The target is a bacterial Fe-S metabolism associated domain-containing protein.

Target sequence: MDLQRLVDTFNFLDSWEDRYRLLIDMGRDLPALPEEARIEANRVDGCTSNVWLETTVSDDTPPRMFFSADSDAFIVKGLVAILLKAYSGKTPQEILDTDIESLFDELGLSQQLTANRRDGFVAMVKQVRNRAQAVRADETEGAPG

Starting binder: PSEAELAEFEAMARELAEEIRRELDPGDRLTQQLLALIRWIRSIAREMPFAELPEMLADTRVRMRHVRRQQ

Structure prediction before any mutation:
Amino acid sequence: MDLQRLVDTFNFLDSWEDRYRLLIDMGRDLPALPEEARIEANRVDGCTSNVWLETTVSDDTPPRMFFSADSDAFIVKGLVAILLKAYSGKTPQEILDTDIESLFDELGLSQQLTANRRDGFVAMVKQVRNRAQAVRADETEGAPG
Amino acid sequence: PSEAELAEFEAMARELAEEIRRELDPGDRLTQQLLALIRWIRSIAREMPFAELPEMLADTRVRMRHVRRQQ
Repeated sequence: MDLQRLVDTFNFLDSWEDRYRLLIDMGRDLPALPEEARIEANRVDGCTSNVWLETTVSDDTPPRMFFSADSDAFIVKGLVAILLKAYSGKTPQEILDTDIESLFDELGLSQQLTANRRDGFVAMVKQVRNRAQAVRADETEGAPG
Repeated sequence: PSEAELAEFEAMARELAEEIRRELDPGDRLTQQLLALIRWIRSIAREMPFAELPEMLADTRVRMRHVRRQQ
């Protein structure tokens, strides 16, 4: 399911209980992160729950970035799933051209979830974008043999 | 969660439900949706990490404040 269909689904749901259940279900569908990937280097700073985000980069030209993530909080896993739908499989430039910080508000989550959850979502977005900036920088530095 | 943790959560949930009934119009559909959400959270509480339960009630309180402004 792509990002636009996700937005449409949230806006179709009549009650915020149903939206809350959707977040939990999306989190349940998140593939498990191996324990060896649950390390401090993968931890997202700025989240009150534990969130781990692992990045892999393809050998395409330009490269594509793929993300695997997990959390010990169910609602946060749902927010992670939203973030992965927006960014996984994208090039660094596509990620940097797409700012999803406002998506939290567009889905109505600011009216349903605490500021701590919003701050955590923003922190996750920032970390993904920082990794995209680093990958893009390496593309230009790797040109000399 | 432990039995003590569940008792703590039940007290928190009851207090929030009482606050909702006190401050919002009981005839309003949105008020009833908030009460229904609390009942649902209670129904799944044994399956949740205890730390998540107060956060789910905090989420519910955010929605309560929004509904109150609409009434």

All structures here are models, and every effect on binding is a computed estimate that has not been tested by experiment.

## Step 1: position 37

Substituting L to K at position 37, in the binder's second helix, was predicted to weaken binding greatly. The leucine had rested against target W16 and E17, whereas the lysine variant could not be placed reliably. A charge probably fitted poorly beside the tryptophan ring, even with a glutamate nearby. The starting design remained the incumbent.

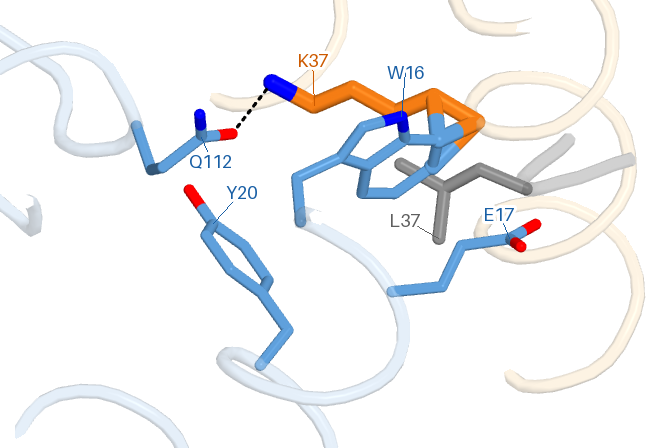
L to K at position 37, with the old side chain gray, the new one orange, and target W16, E17, Y20 and Q112 blue. Only one of the repeated predictions is pictured each time, with dashes for its possible hydrogen bonds; the text follows the consensus of the predictions, so the two can differ.

## Step 2: position 34

With L to F at position 34, also in helix 2, predicted affinity decreased. L34 had no consistent contact with the target and the variant had no dependable pose, so the contacts did not explain the loss. Leucine stayed.

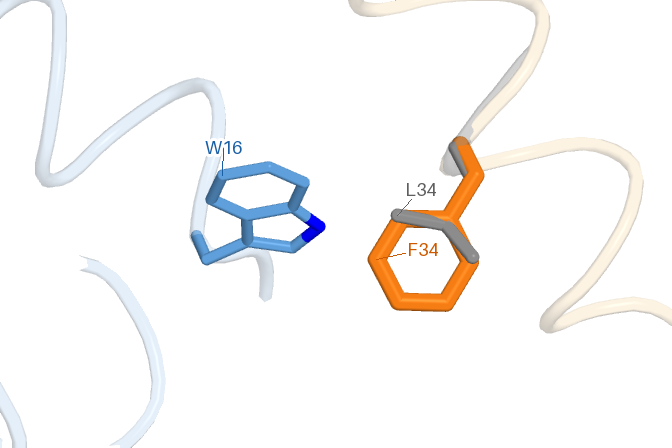
L to F at position 34, overlaid on the earlier design's pose, with target W16.

## Step 3: position 59

The modelled interaction got much weaker with D to Y at position 59, in helix 3. The aspartate had hydrogen-bonded to target Y20 and the T114 backbone, touched L113 and formed a salt bridge with R117. Tyrosine gave no credible complex, plausibly because it removed the charge and crowded the site. It was discarded.

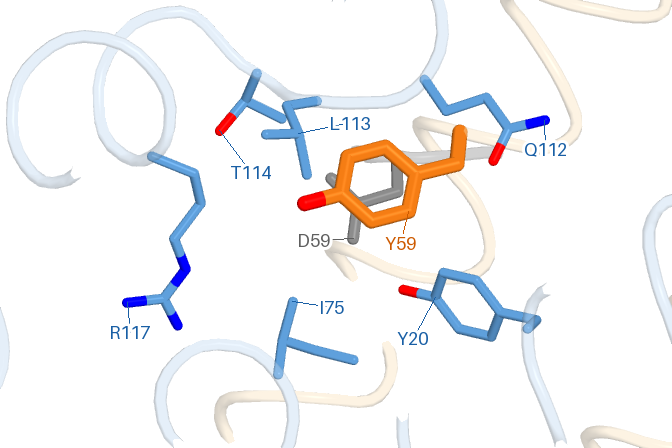
D to Y at position 59, among target Y20, L113, T114 and R117.

## Step 4: position 59

D to H at position 59 was expected to reduce affinity, and the aspartate was retained. The variant's placement was again uncertain. Histidine can form hydrogen bonds, but it offers no negative charge to pair with target R117, which may be the shortcoming it shared with tyrosine.

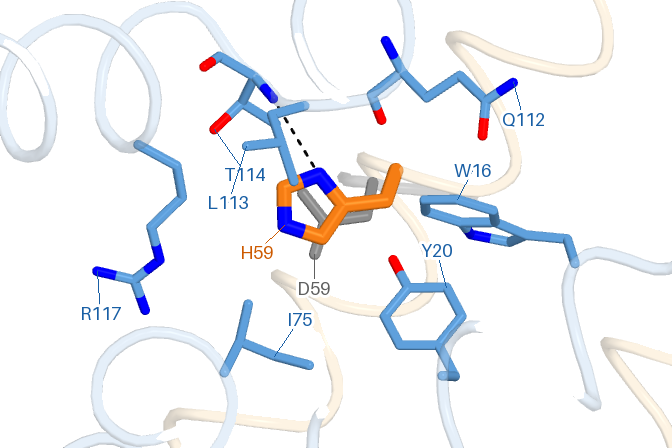
D to H at position 59, with target residues including Y20, L113, T114 and R117.

## Step 5: position 59

On changing D to E at position 59, predicted affinity increased. Glutamate kept the hydrogen bond to target Y20, the packing against L113 and the R117 salt bridge, though not the bond to the T114 backbone. Elsewhere, binder Q33 gained a hydrogen bond to target D14, and binder L37 and E52 picked up packing against target Y20 and I75, respectively, while binder V62 lost touch with T114. The extra methylene may have let the helices settle better while preserving the charge pair. This design became the incumbent.

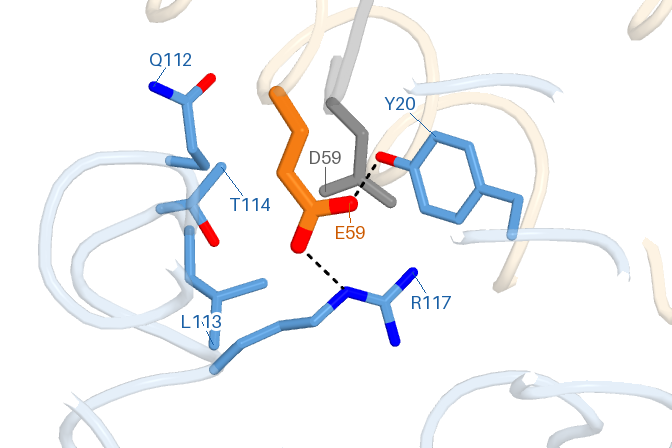
D to E at position 59, beside target Y20, Q112, L113, T114 and R117.

## Step 6: position 37

Repeated on the new incumbent, L to K at position 37 gave a design predicted to bind far more weakly. The leucine now lay against target Y20 as well as W16 and E17, and lysine again left the binding mode unresolved. A site flanked by two aromatic rings seemed to call for a nonpolar residue, and L37 stayed.

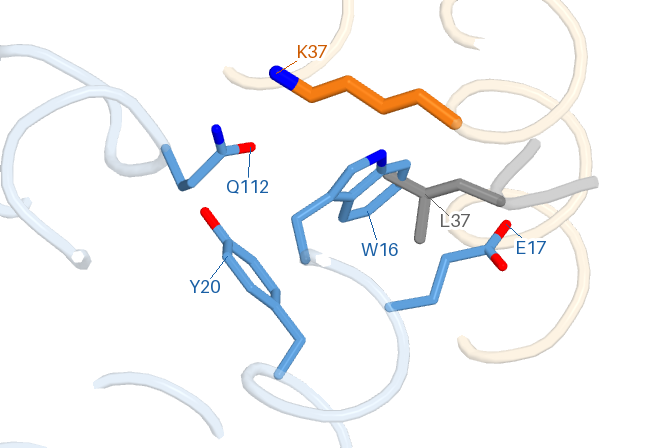
L to K at position 37, facing target W16, E17, Y20 and Q112.

## Step 7: position 40

W to Y at position 40, in helix 2, was predicted to weaken binding. Tryptophan had spanned target E17, Y20, R21 and I24; tyrosine kept the others but lost Y20. Contacts from elsewhere on the binder to target D14, I75 and Q112 also disappeared. The smaller ring probably covered too little of this helical surface. The incumbent kept W40.

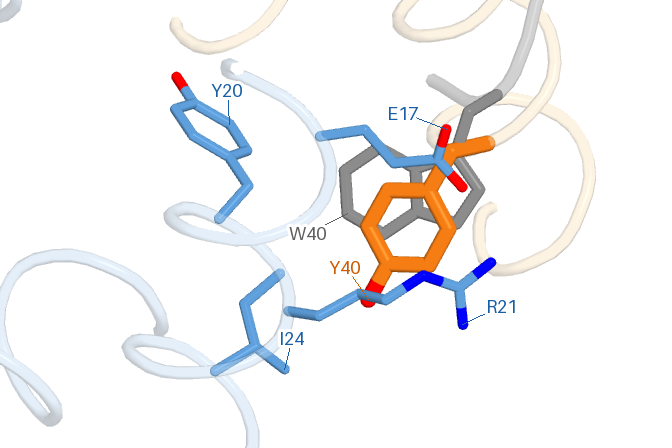
W to Y at position 40, against target E17, Y20, R21 and I24.

## Step 8: position 62

The modelled interaction got stronger with V to L at position 62, in helix 3, and the substitution was carried forward. Its own contacts did not show why: valine had leaned on target Q112, while leucine only grazed the loop from Q111 to T114. The effect may have been indirect, since binder E59 gained a hydrogen bond to the target's T114 backbone, although binder E55 and H66 lost contacts with target R117 and Q111, respectively.

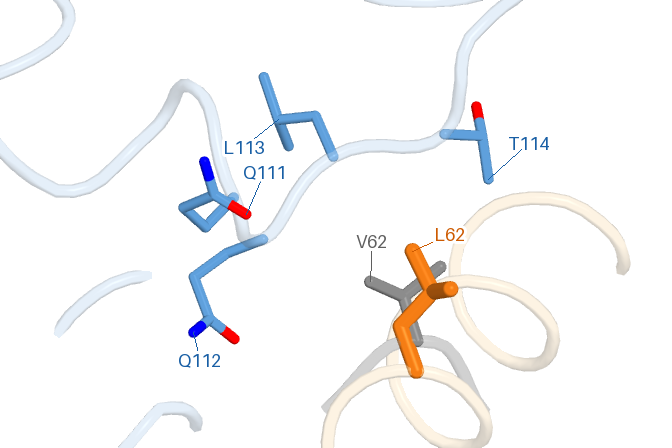
V to L at position 62, alongside target Q111, Q112, L113 and T114.

## Step 9: position 37

After L to A at position 37, predicted affinity decreased sharply. Alanine still met target W16 and E17 but no longer reached Y20, and the hydrogen bond from binder Q33 to target D14 was lost. Together with the lysine results, this suggested that the position needed bulk as well as nonpolar character. Leucine was kept.

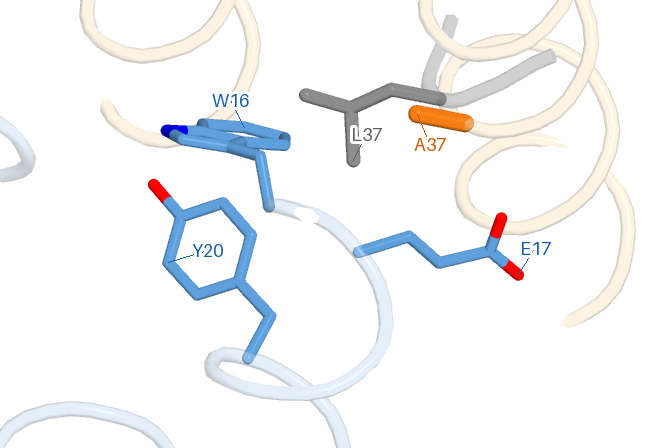
L to A at position 37, with target W16, E17 and Y20.

## Step 10: position 47

E to D at position 47 left predicted affinity essentially unchanged and was not adopted. Sitting at the end of helix 2, either acid merely brushed target F74, so side-chain length presumably mattered little.

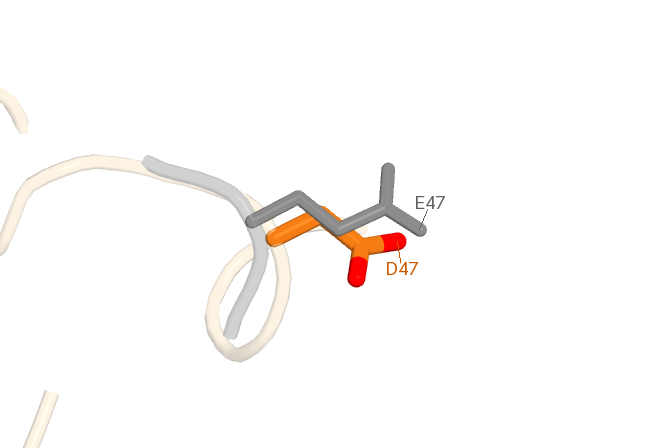
E to D at position 47, with no target residue near enough to be drawn.

## Step 11: position 59

The reversal, E to D at position 59, was expected to reduce affinity substantially. Glutamate had linked target Y20, the T114 backbone and R117, and the shorter acid yielded no trustworthy pose. Aspartate had made those same bonds in the starting design, so the extra reach may have become more important with L62 in the binder. E59 remained.

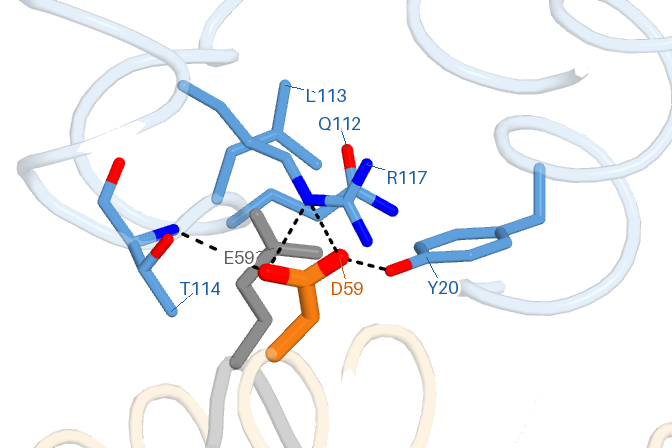
E to D at position 59, among target Y20, Q112, L113, T114 and R117.

## Step 12: position 55

With E to T at position 55, in helix 3, the modelled interaction stayed about the same. Glutamate's hydrogen bonds to target T114 and N116 gave way to threonine packing against R117. Those bonds may have been worth little, as is common where water competes for polar groups. The incumbent stood.

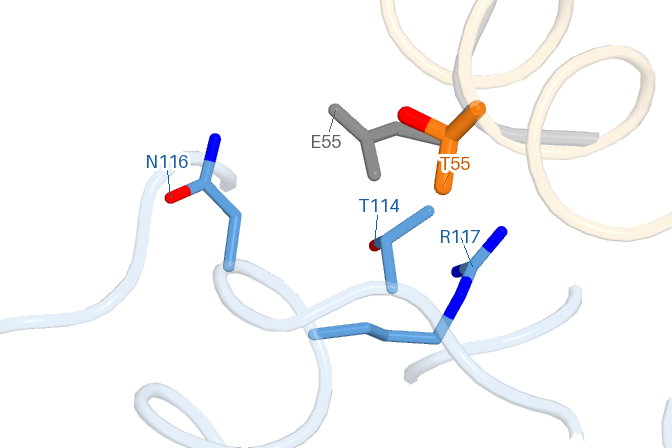
E to T at position 55, near target T114, N116 and R117.

## Step 13: position 52

E to D at position 52, early in helix 3, was predicted to strengthen binding. Like glutamate, aspartate hydrogen-bonded to the backbone of target F74 and I75, touched A73 and I75, and formed a salt bridge with R117. It added packing against F74 and a hydrogen bond from its own backbone to R117, suggesting that the shorter acid drew this end of the helix closer.

Farther away, binder W40 gained a hydrogen bond to target E17 and ceded its contact with target I24 to binder M48, while binder R29 and Q33 let go of target D14. The variant took over as incumbent.

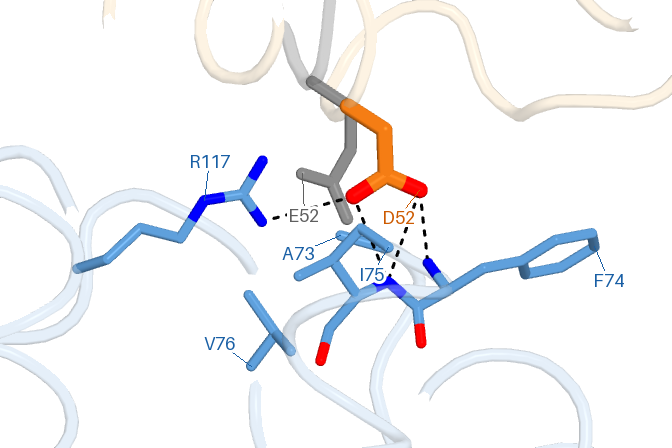
E to D at position 52, with target A73, F74, I75, V76 and R117.

## Step 14: position 66

Predicted affinity hardly moved with H to Q at position 66, late in helix 3. Histidine had no stable partner, and glutamine found the backbone of target Q111. That hydrogen bond was perhaps offset by the loss of those from binder W40 and R63 to target E17 and Q112. Histidine was retained.

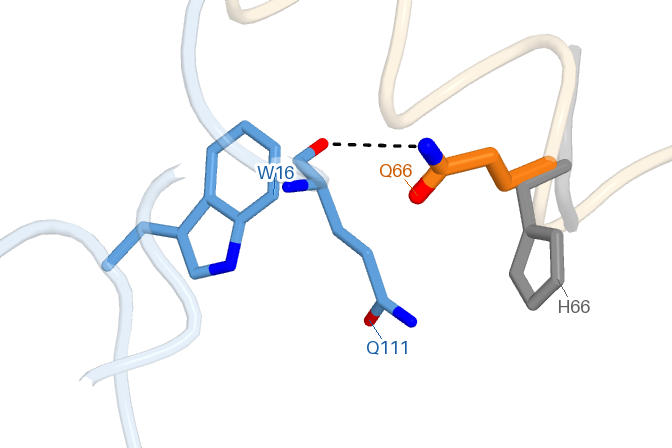
H to Q at position 66, with target W16 and Q111.

## Step 15: position 52

The design carrying D to L at position 52 was predicted to bind much more weakly, and it was set aside. No convincing bound arrangement emerged. Leucine resembles aspartate in shape, but its side chain can neither accept hydrogen bonds from the target's F74 and I75 backbone nor pair with R117, which likely accounted for the loss.

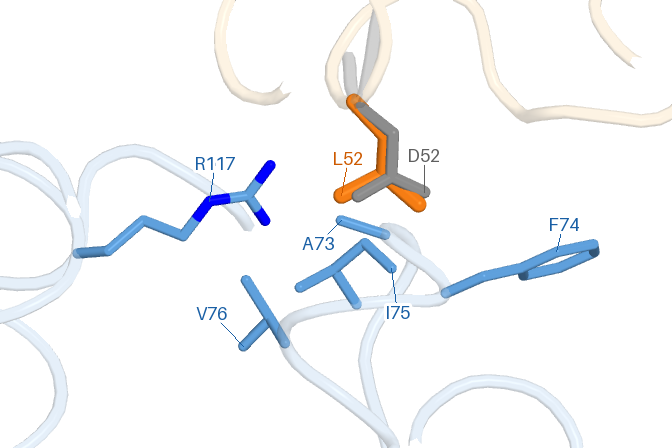
D to L at position 52, overlaid on the earlier design's pose, with target A73, F74, I75, V76 and R117.

## Step 16: position 63

R to L at position 63, in helix 3, made no appreciable difference to predicted binding. Leucine gave up arginine's hydrogen bonds to target Y20 and Q112 but lay against W16 and Q112, and binder Q33 and L34 also came into contact with W16. Added packing may have balanced the lost polar bonds. The substitution was not kept.

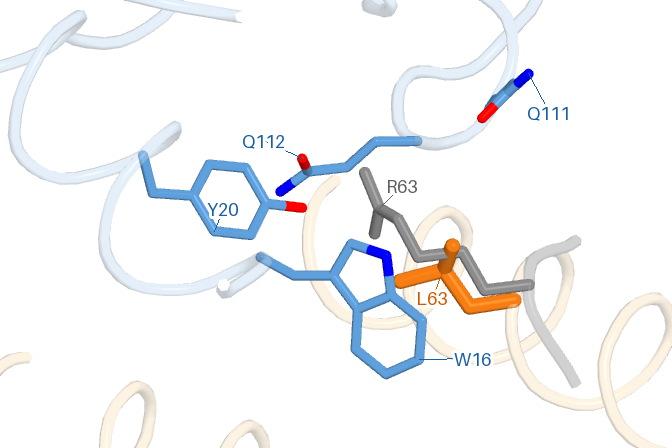
R to L at position 63, beside target W16, Y20, Q111 and Q112.

## The final design and what the target favors

The best design was the incumbent from step 13, predicted to bind far more tightly than the start. It combined D to E at position 59, V to L at position 62 and E to D at position 52.

Final binder: PSEAELAEFEAMARELAEEIRRELDPGDRLTQQLLALIRWIRSIAREMPFADLPEMLAETRLRMRHVRRQQ

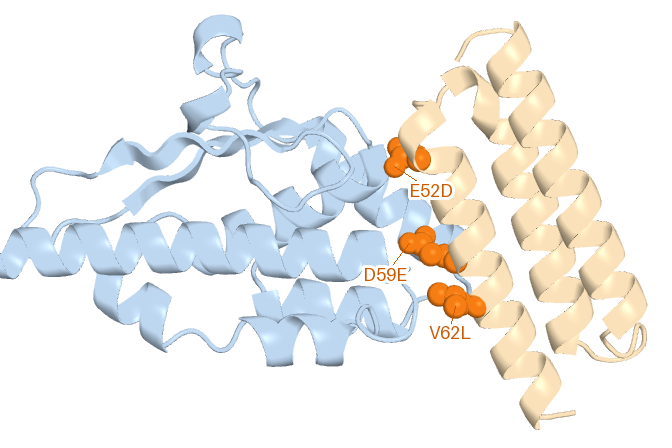
The final complex, with the target pale blue, the binder pale orange, and side chains that differ from the start as orange spheres.

The predictions favored two binder acids around target R117, each of a particular length: aspartate at 52, against the target's F74 and I75 backbone, and glutamate at 59, reaching target Y20. They also favored ample hydrophobic side chains along the target helix bearing W16, E17, Y20 and R21, namely leucine at 37 and tryptophan at 40. Binder M48, P49 and M56 together covered target Y20, I24, F74 and I75, but were never varied. Leucine was preferred to valine at 62 and to phenylalanine at 34, for reasons the contacts left unclear, while positions 47, 55, 63 and 66 each tolerated the one substitution tried.

By these models, the changes to avoid were lysine or alanine at 37, a smaller ring at 40, and losing the charge or swapping the acid's length at 52 or 59.